The target was a DUF5615 domain-containing protein from Planctomycetota, possibly a single domain of a longer chain.

Target sequence: MRTVIRFHLDENMPKAVAEGLRLRGRDVTTTNEVGLLGASDPEQLSFAHKNGRVIVTQDDDLLTLAAEGSEHSGIVFWTAKRAMGQLIKELDALCYELSAKDMLGQIRFL

Starting design, a 75-residue minibinder: NPLKKLYEQLKKNLSEFKTAEKFSIEAAEAAYDFFARAFKKLLKKEGNPSKEIVKEIEEALKEFKELIEEKIKEQ

In silico complex, binder last:
């Protein structure tokens, strides 16, 4: 019941974010690692949802899909105005505050 | 009920921004824009939406916008 949040980072996220989260013991996949390079936004969102992962993105098109009713296991939208280190800290903190179940269908803005 | 779900998420996000240790105007603006867009789309799909939930969402969006305006003035 207390399932820990797992992340999926879309192709435009810096590699250092995945590395920083993994150094903190977080379970992370990236678009490149799962063979989704060049995949459409619906395919990225579907992959993350089927795998119960919160997707971390800078892409407003994923927000549009969510507003149109696409199912998801959580979205974190990063405006890129915050430093990468702060993003990593906040993603890590999110795992202490919320379970994966709590993030279903939720969108957080950082 | 999609409008009720939207309202619950909107209120949760508004509360998070109100209590944020470090307020990001850009993140708050992105959140406001998302909720406003989602609300408009759900209203077009809902044939006879509850007047109460519509009013509650409109008031929450107004509060969100006012919070952002206040934070801009403090900067």
């Amino acid at each position: 019941m207390r399932t820990v949040i797992r992340f999926h980072l879309d192709e435009n996220m810096p590699k250092a974010v995945a590395e920083g989260l993994r150094l903190r013991g977080r379970d992370v996949t990236t678009t490149n690692e799962v063979g989704l390079l060049g995949a459409s936004d619906p395919e990225q969102l579907s992959f993350a949802h089927k795998n119960g992962r919160v997707i971390v993105t800078q892409d407003d098109d994923l927000l549009t899909l969510a507003a149109e009713g696409s199912e998801h296991s959580g979205i974190v939208f990063w405006t890129a105005k915050r430093a990468m280190g702060q993003l990593i800290k906040e993603l890590d903190a999110l795992c202490y505050e919320l379970s994966a179940k709590d993030m279903l269908g939720q969108i957080r803005f950082l | 009920n999609p409008l009720k779900k939207l309202y619950e998420q909107l209120k949760k996000n508004l509360s998070e921004f109100k209590t944020a240790e470090k307020f990001s105007i850009e993140a708050a603006e992105a959140a406001y824009d998302f909720f406003a867009r989602a609300f408009k789309k759900l209203l077009k799909k809902e044939g006879n939406p509850s007047k109460e939930i519509v009013k509650e969402i409109e008031e929450a969006l107004k509060e969100f916008k006012e919070l952002i305006e206040e934070k801009i003035k403090e900067q």

The site on the target comprised strand residues F77 and Q106 to L110, helix residues including D60, L63, T64, A67 and E68, and loop residues T79, K81, R82 and G105. The binder's first helix lay along the stretch from G105 to R108, while its second reached from the K81 loop across F109 to E68. All structures, and all verdicts on whether binding rose, fell or held steady, came from computation rather than measurement.

## Candidate 1

Two binder substitutions came together: N to D at position 13 and F to D at position 34. N13, in helix 1, had hydrogen-bonded to the backbone of target I107, and F34, in helix 2, had rested against target L63, A67, I107 and F109.

The pair was predicted to destabilize the complex severely, and no reliable binding arrangement emerged. Aspartate cannot donate a hydrogen bond as asparagine does, and its charge is costly to bury among hydrophobic groups, so either change could have been responsible.

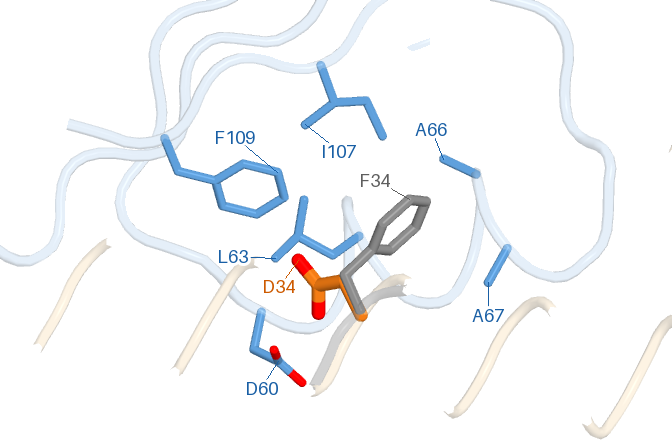
F to D at position 34, overlaid on the earlier pose near target L63, A67, I107 and F109, with the old side chain gray, the new one orange and target residues blue. Only one of the repeated predictions is pictured each time, with dashes for its possible hydrogen bonds; a bond that most other predictions lack is treated as absent in the text.

## Candidate 2

The only substitution was A to W at position 31, where the helix 2 alanine had sat against target F109.

Binding was predicted to be greatly impaired, and the binder could not be placed with confidence. The space beside F109 probably accommodated a methyl group but not an indole ring.

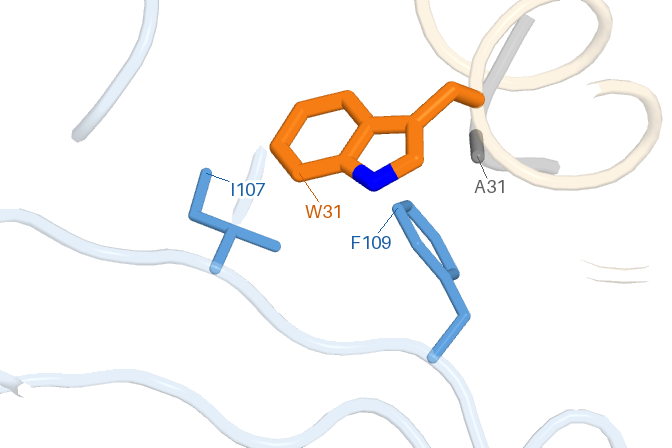
A to W at position 31, with target I107 and F109.

## Candidate 3

This candidate combined N to E at position 13 with A to E at position 27. N13 had bonded to the target's I107 backbone, and A27, in helix 2, had touched target F109 and L110.

It came out far behind in the prediction. E13 only grazed I107 and F109, while E27 touched F109 and formed a salt bridge with target R108. The binder shifted, and its E16 lost its own bridge to R108. The new ion pairing apparently could not make up for the disrupted contacts along the strand.

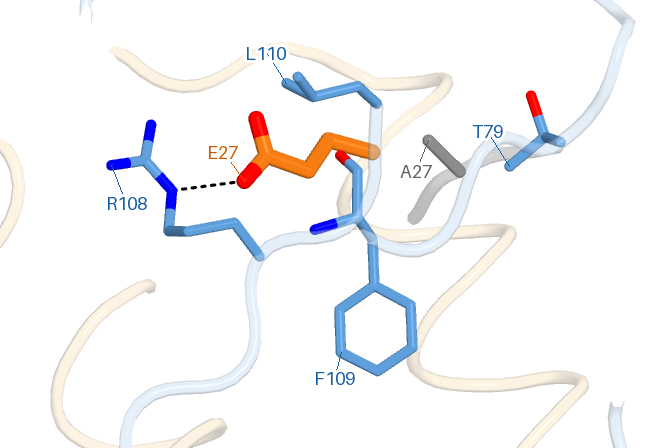
A to E at position 27, with target R108, F109 and L110.

## Candidate 4

The substitutions were N to G at position 13 and A to P at position 31, residues that had met the target's I107 backbone and F109, respectively.

The predicted effect was strongly negative, leaving the binder's position uncertain. Glycine removed the hydrogen-bonding side chain, and both glycine and proline tend to weaken a helix from within, so the cause may have been folding as well as fit.

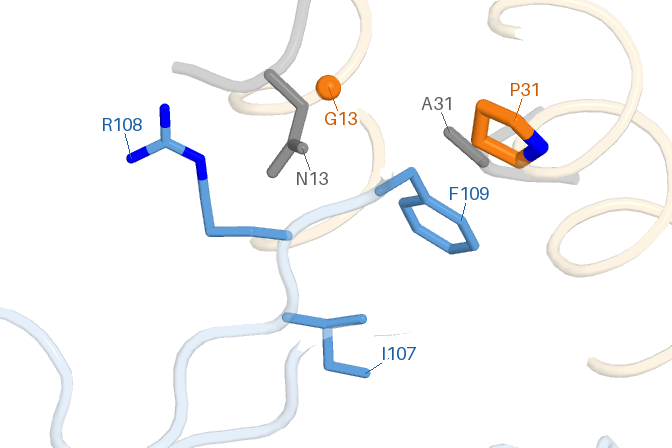
N to G at position 13 and A to P at position 31, with target I107, R108 and F109.

## Candidate 5

Here A to L at position 31 accompanied F to Y at position 34. Both original residues had touched target F109, and F34 had also reached L63, A67 and I107.

The modelled interface deteriorated sharply, with no dependable docking. Leucine may have crowded F109, or the tyrosine hydroxyl may have lacked room or a partner in the hydrophobic patch.

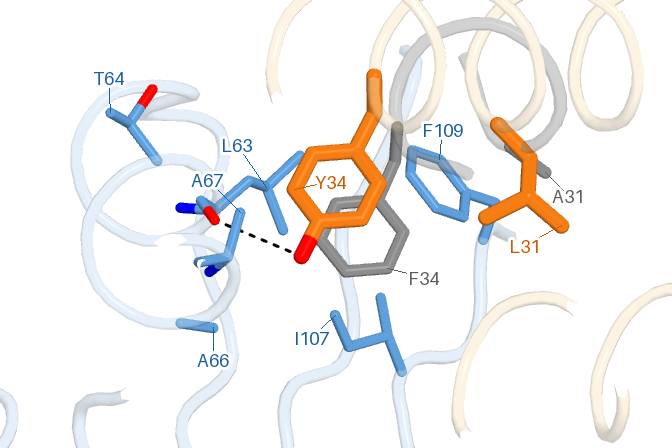
A to L at position 31 and F to Y at position 34, with target L63, A67, I107 and F109.

## Candidate 6

A to L at position 31 was next paired with A to S at position 38. These helix 2 alanines had contacted target F109 and A67, respectively.

Again the prediction put the candidate far behind, without a trustworthy pose. Serine added little bulk, so crowding by L31 seemed the likelier cause, although neither change was tested alone.

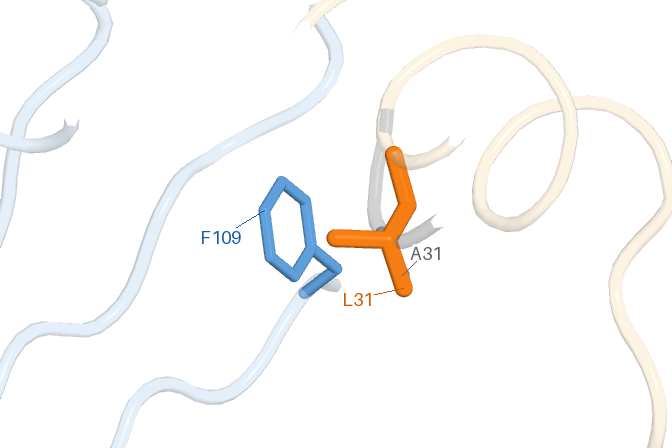
A to L at position 31, with target F109.

## Candidate 7

This candidate carried E to Q at position 16 and K to A at position 73. E16, in helix 1, had lain against target R108 in a salt bridge, whereas K73, in helix 3, had no lasting target contact.

Predicted binding was essentially unchanged, and the starting design remained the working design. Q16 stayed against R108 and hydrogen-bonded to it, while A73 remained clear of the target. A neutral polar partner therefore appeared sufficient for this arginine.

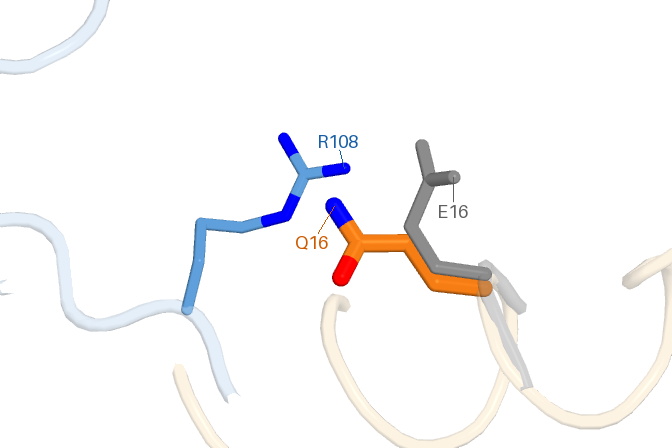
E to Q at position 16, with target R108.

## Candidate 8

E to Q at position 26 came with A to Y at position 31. E26, early in helix 2, had touched target T79 and K81, and A31 had faced target F109.

A large loss of complex stability was predicted, and no convincing arrangement was found. Glutamine is close to glutamate in size, so suspicion fell mainly on the bulky ring at position 31.

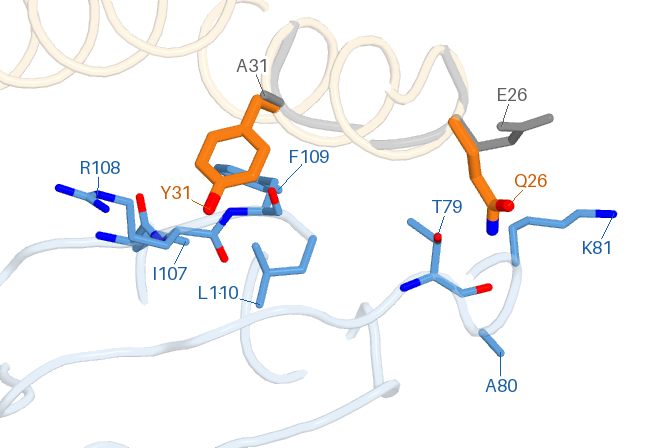
E to Q at position 26 and A to Y at position 31, overlaid on the earlier pose near target T79, K81 and F109.

## Candidate 9

The substitutions were N to I at position 13 and A to I at position 27. They replaced the binder's hydrogen-bond partner for the I107 backbone and its small contact with target F109 and L110.

The pair was predicted to impair binding. I13 touched F109 but could not make the hydrogen bond, and I27 added contacts with target T79 and R82. The binder shifted, and its A30 left target F77. The extra hydrophobic bulk may have displaced the helices instead of filling empty space.

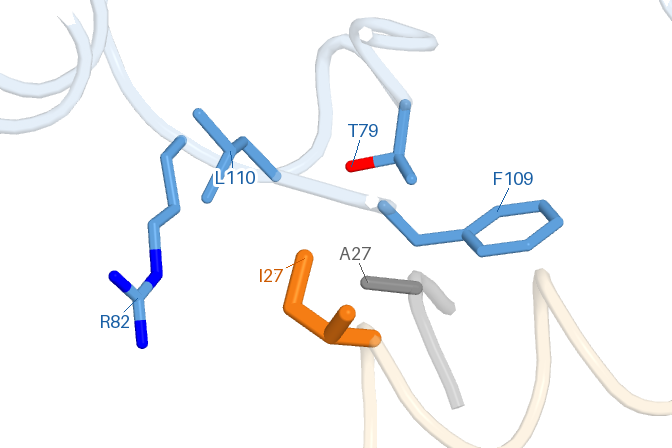
A to I at position 27, with target T79, R82, F109 and L110.

## Candidate 10

E to Q at position 26 was combined with K to R at position 41. E26 had contacted target T79 and K81, and K41, in helix 2, had formed a salt bridge with target E68.

The candidate came out about level in the prediction and was not adopted. Q26 retained the K81 contact, and R41 preserved the bridge, suggesting that either positive side chain would serve. The tolerance of Q26 also pointed to Y31 as the problem in candidate 8.

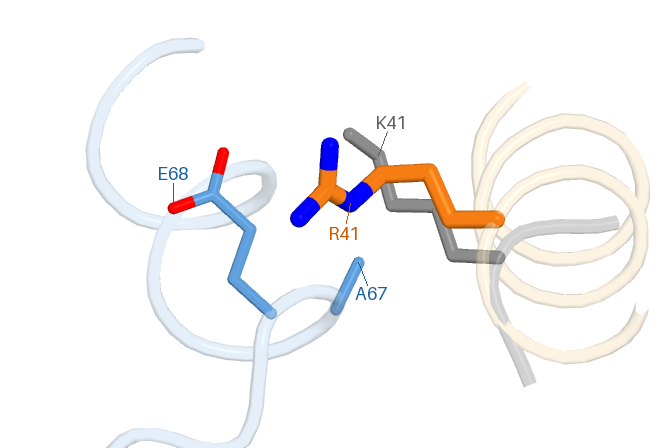
K to R at position 41, with target A67 and E68.

## Candidate 11

This candidate joined A to L at position 31 with F to V at position 35. A31 had sat directly against target F109, which F35, one turn along helix 2, had only brushed.

The predicted effect was heavily negative, and the binder's placement was unresolved. If L31 was too large, shrinking its neighbour evidently did not make room for it.

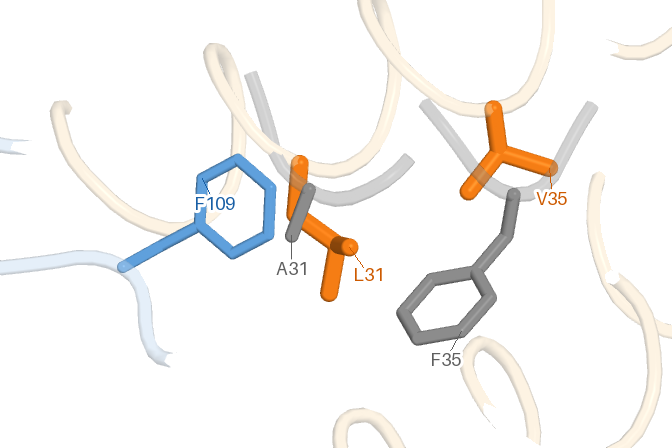
A to L at position 31 and F to V at position 35, with target F109.

## Candidate 12

A to I at position 27 came with K to S at position 41. A27 had touched target F109 and L110, and K41 had paired with target E68.

The modelled interface deteriorated. S41, short and uncharged, scarcely reached E68. I27 added a contact with target R82, but binder A30 again lost target F77, as in candidate 9. Both the missing salt bridge and the bulk at position 27 may have contributed.

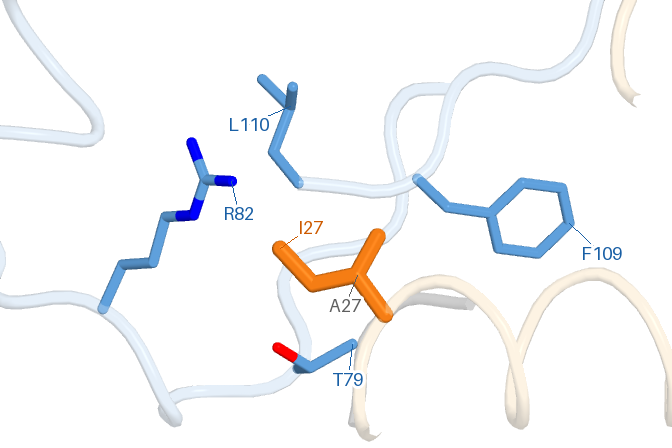
A to I at position 27, with target R82, F109 and L110.

## Candidate 13

The single substitution was S to N at position 24, in the loop preceding helix 2. The serine had made only marginal contact with target R82.

This change was predicted to stabilize the complex, and the candidate became the working design. N24 lay against R82, probably because its longer polar side chain spanned the gap better. A hydrogen bond from the binder's K22 backbone to R82 disappeared, so that bond seemed dispensable.

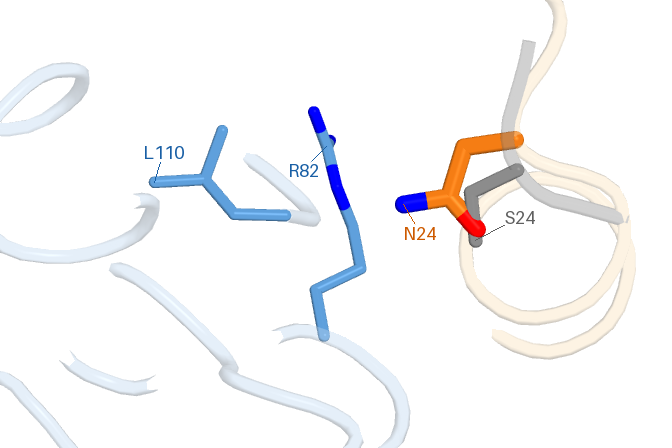
S to N at position 24, with target R82 and L110.

## Candidate 14

On the new working design, the substitution was F to H at position 35, where the phenylalanine had lightly touched target F109.

The candidate came out behind in the prediction. H35 was just as peripheral to F109, but binder Q9 lost a hydrogen bond it had been making to the target's I107 backbone. The local contacts did not explain this; the more polar ring may have supported the binder's own core less well.

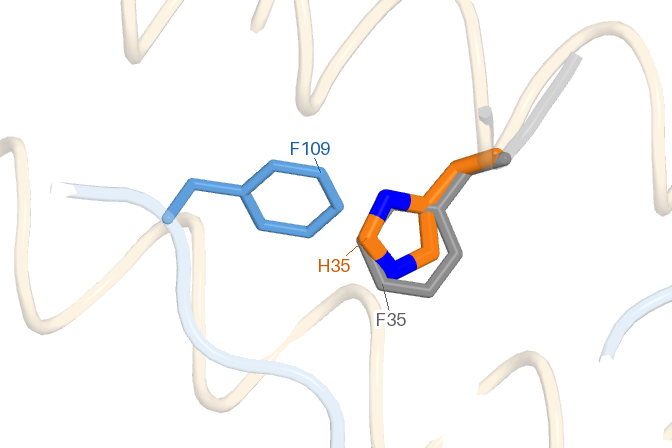
F to H at position 35, with target F109.

## Candidate 15

Q to F at position 9 accompanied A to M at position 27. Q9, in helix 1, had touched target Q106 and hydrogen-bonded to the backbone of G105 and I107, while A27 had met target F109 and L110.

The pair was predicted to impair binding drastically, and no credible pose remained. Phenylalanine could not replace the amide's hydrogen bonds, and methionine may have overfilled the space at position 27.

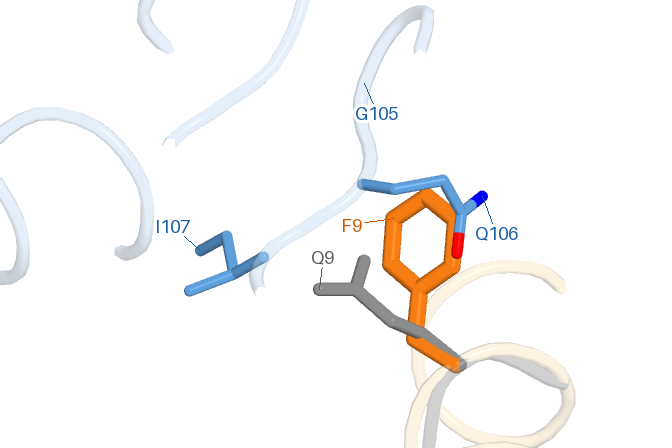
Q to F at position 9, overlaid on the earlier pose near target G105, Q106 and I107.

## Candidate 16

The substitutions were A to M at position 38 and E to K at position 56. In the working design, A38 hardly reached target A67, and E56, in helix 3, had no persistent target contact.

The modelled interface improved, and both changes were carried forward. M38 lay against target T64 and A67, although binder F34 lost its A67 contact. The flexible methionine plausibly filled spare room beside the target helix. K56 stayed off the interface, but an indirect contribution could not be excluded.

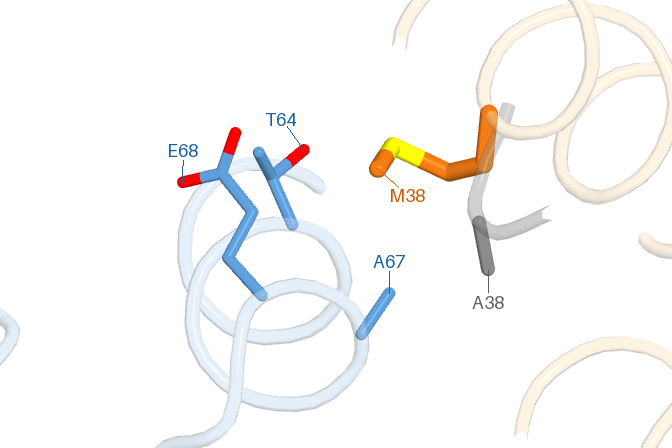
A to M at position 38, with target T64, A67 and E68.

## Candidate 17

This candidate paired Q to R at position 9 with F to Q at position 34. Q9 had hydrogen-bonded to target Q106 and the I107 backbone, and F34 had rested on target L63 and F109.

The complex was predicted to be much less stable. R9 bonded instead to the backbone of target A66 and G105, and Q34 touched L63, F77 and F109. Binder K41 lost its bridge to target E68. Although both new residues made contacts, a polar amide was probably a poor replacement for an aromatic ring on this hydrophobic surface.

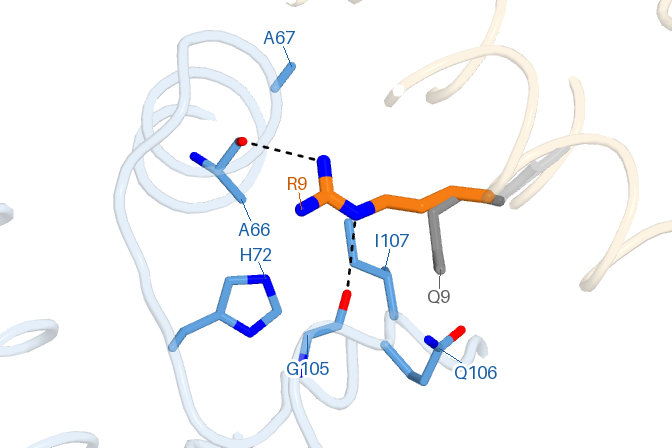
Q to R at position 9, with target A66, G105, Q106 and I107.

## Candidate 18

E to P at position 26 came with L to F at position 42. In the working design, E26 touched target K81 and formed a salt bridge with R82, while L42, in helix 2, only skimmed target A67.

The candidate came out ahead in the prediction, and both substitutions were kept. P26 gave up the bridge but lay against T79 and K81, and F42 covered A67 and E68. Binder F34 also regained A67. Proline is often tolerated in a helix's first turn, and the larger ring probably extended the interface, though their contributions were not separated.

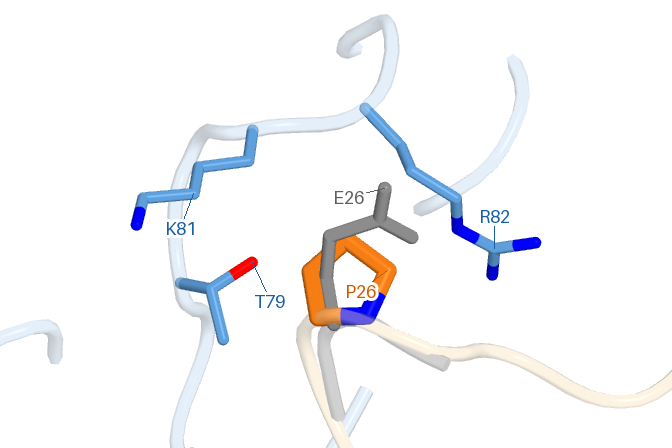
E to P at position 26, with target T79, K81 and R82.

## The resulting design

Candidate 18 was the best overall, carrying N24, P26, M38, F42 and K56. It was predicted to bind far better than the starting design, with a confidently modelled interface.

Final sequence: NPLKKLYEQLKKNLSEFKTAEKFNIPAAEAAYDFFARMFKKFLKKEGNPSKEIVKKIEEALKEFKELIEEKIKEQ

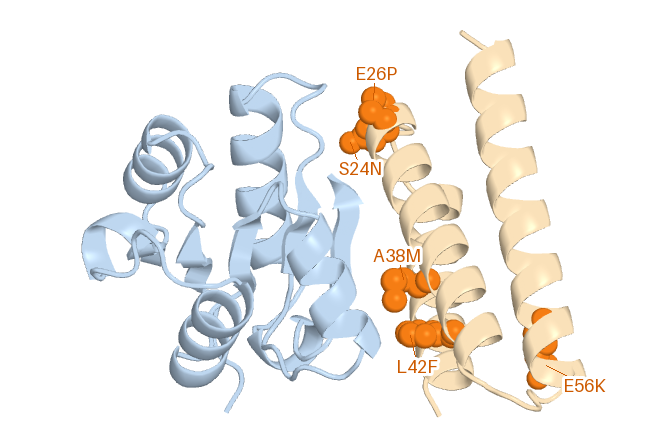
The final complex, with the target pale blue, the binder pale orange and side chains that differ from the start shown as orange spheres.

## What the predictions favored

The predictions favored a close hydrophobic fit around target F109: alanine at binder positions 27 and 31, and phenylalanine at 34 and 35. Every replacement at position 31 came with a large predicted loss, and candidates with larger residues at 27 or more polar ones at 34 or 35 also fell behind. Only W31 and H35 were tested alone among these.

Along the target strand, the favored residues were the amides Q9 and N13, which hydrogen-bonded to the I107 backbone. Target R108 accepted either glutamate or glutamine at position 16, and target E68 suited lysine or arginine at position 41. Binder R37, which paired with target D60 and T64, was never varied.

The predicted gains came at the edges, with asparagine at 24 beside target R82 and, in paired substitutions, proline at 26 by the target loop and larger hydrophobic residues at 38 and 42 against the target helix. Overall, the predictions favored filling out those margins while avoiding added bulk or buried charge near F109 and keeping the hydrogen bonds to the strand.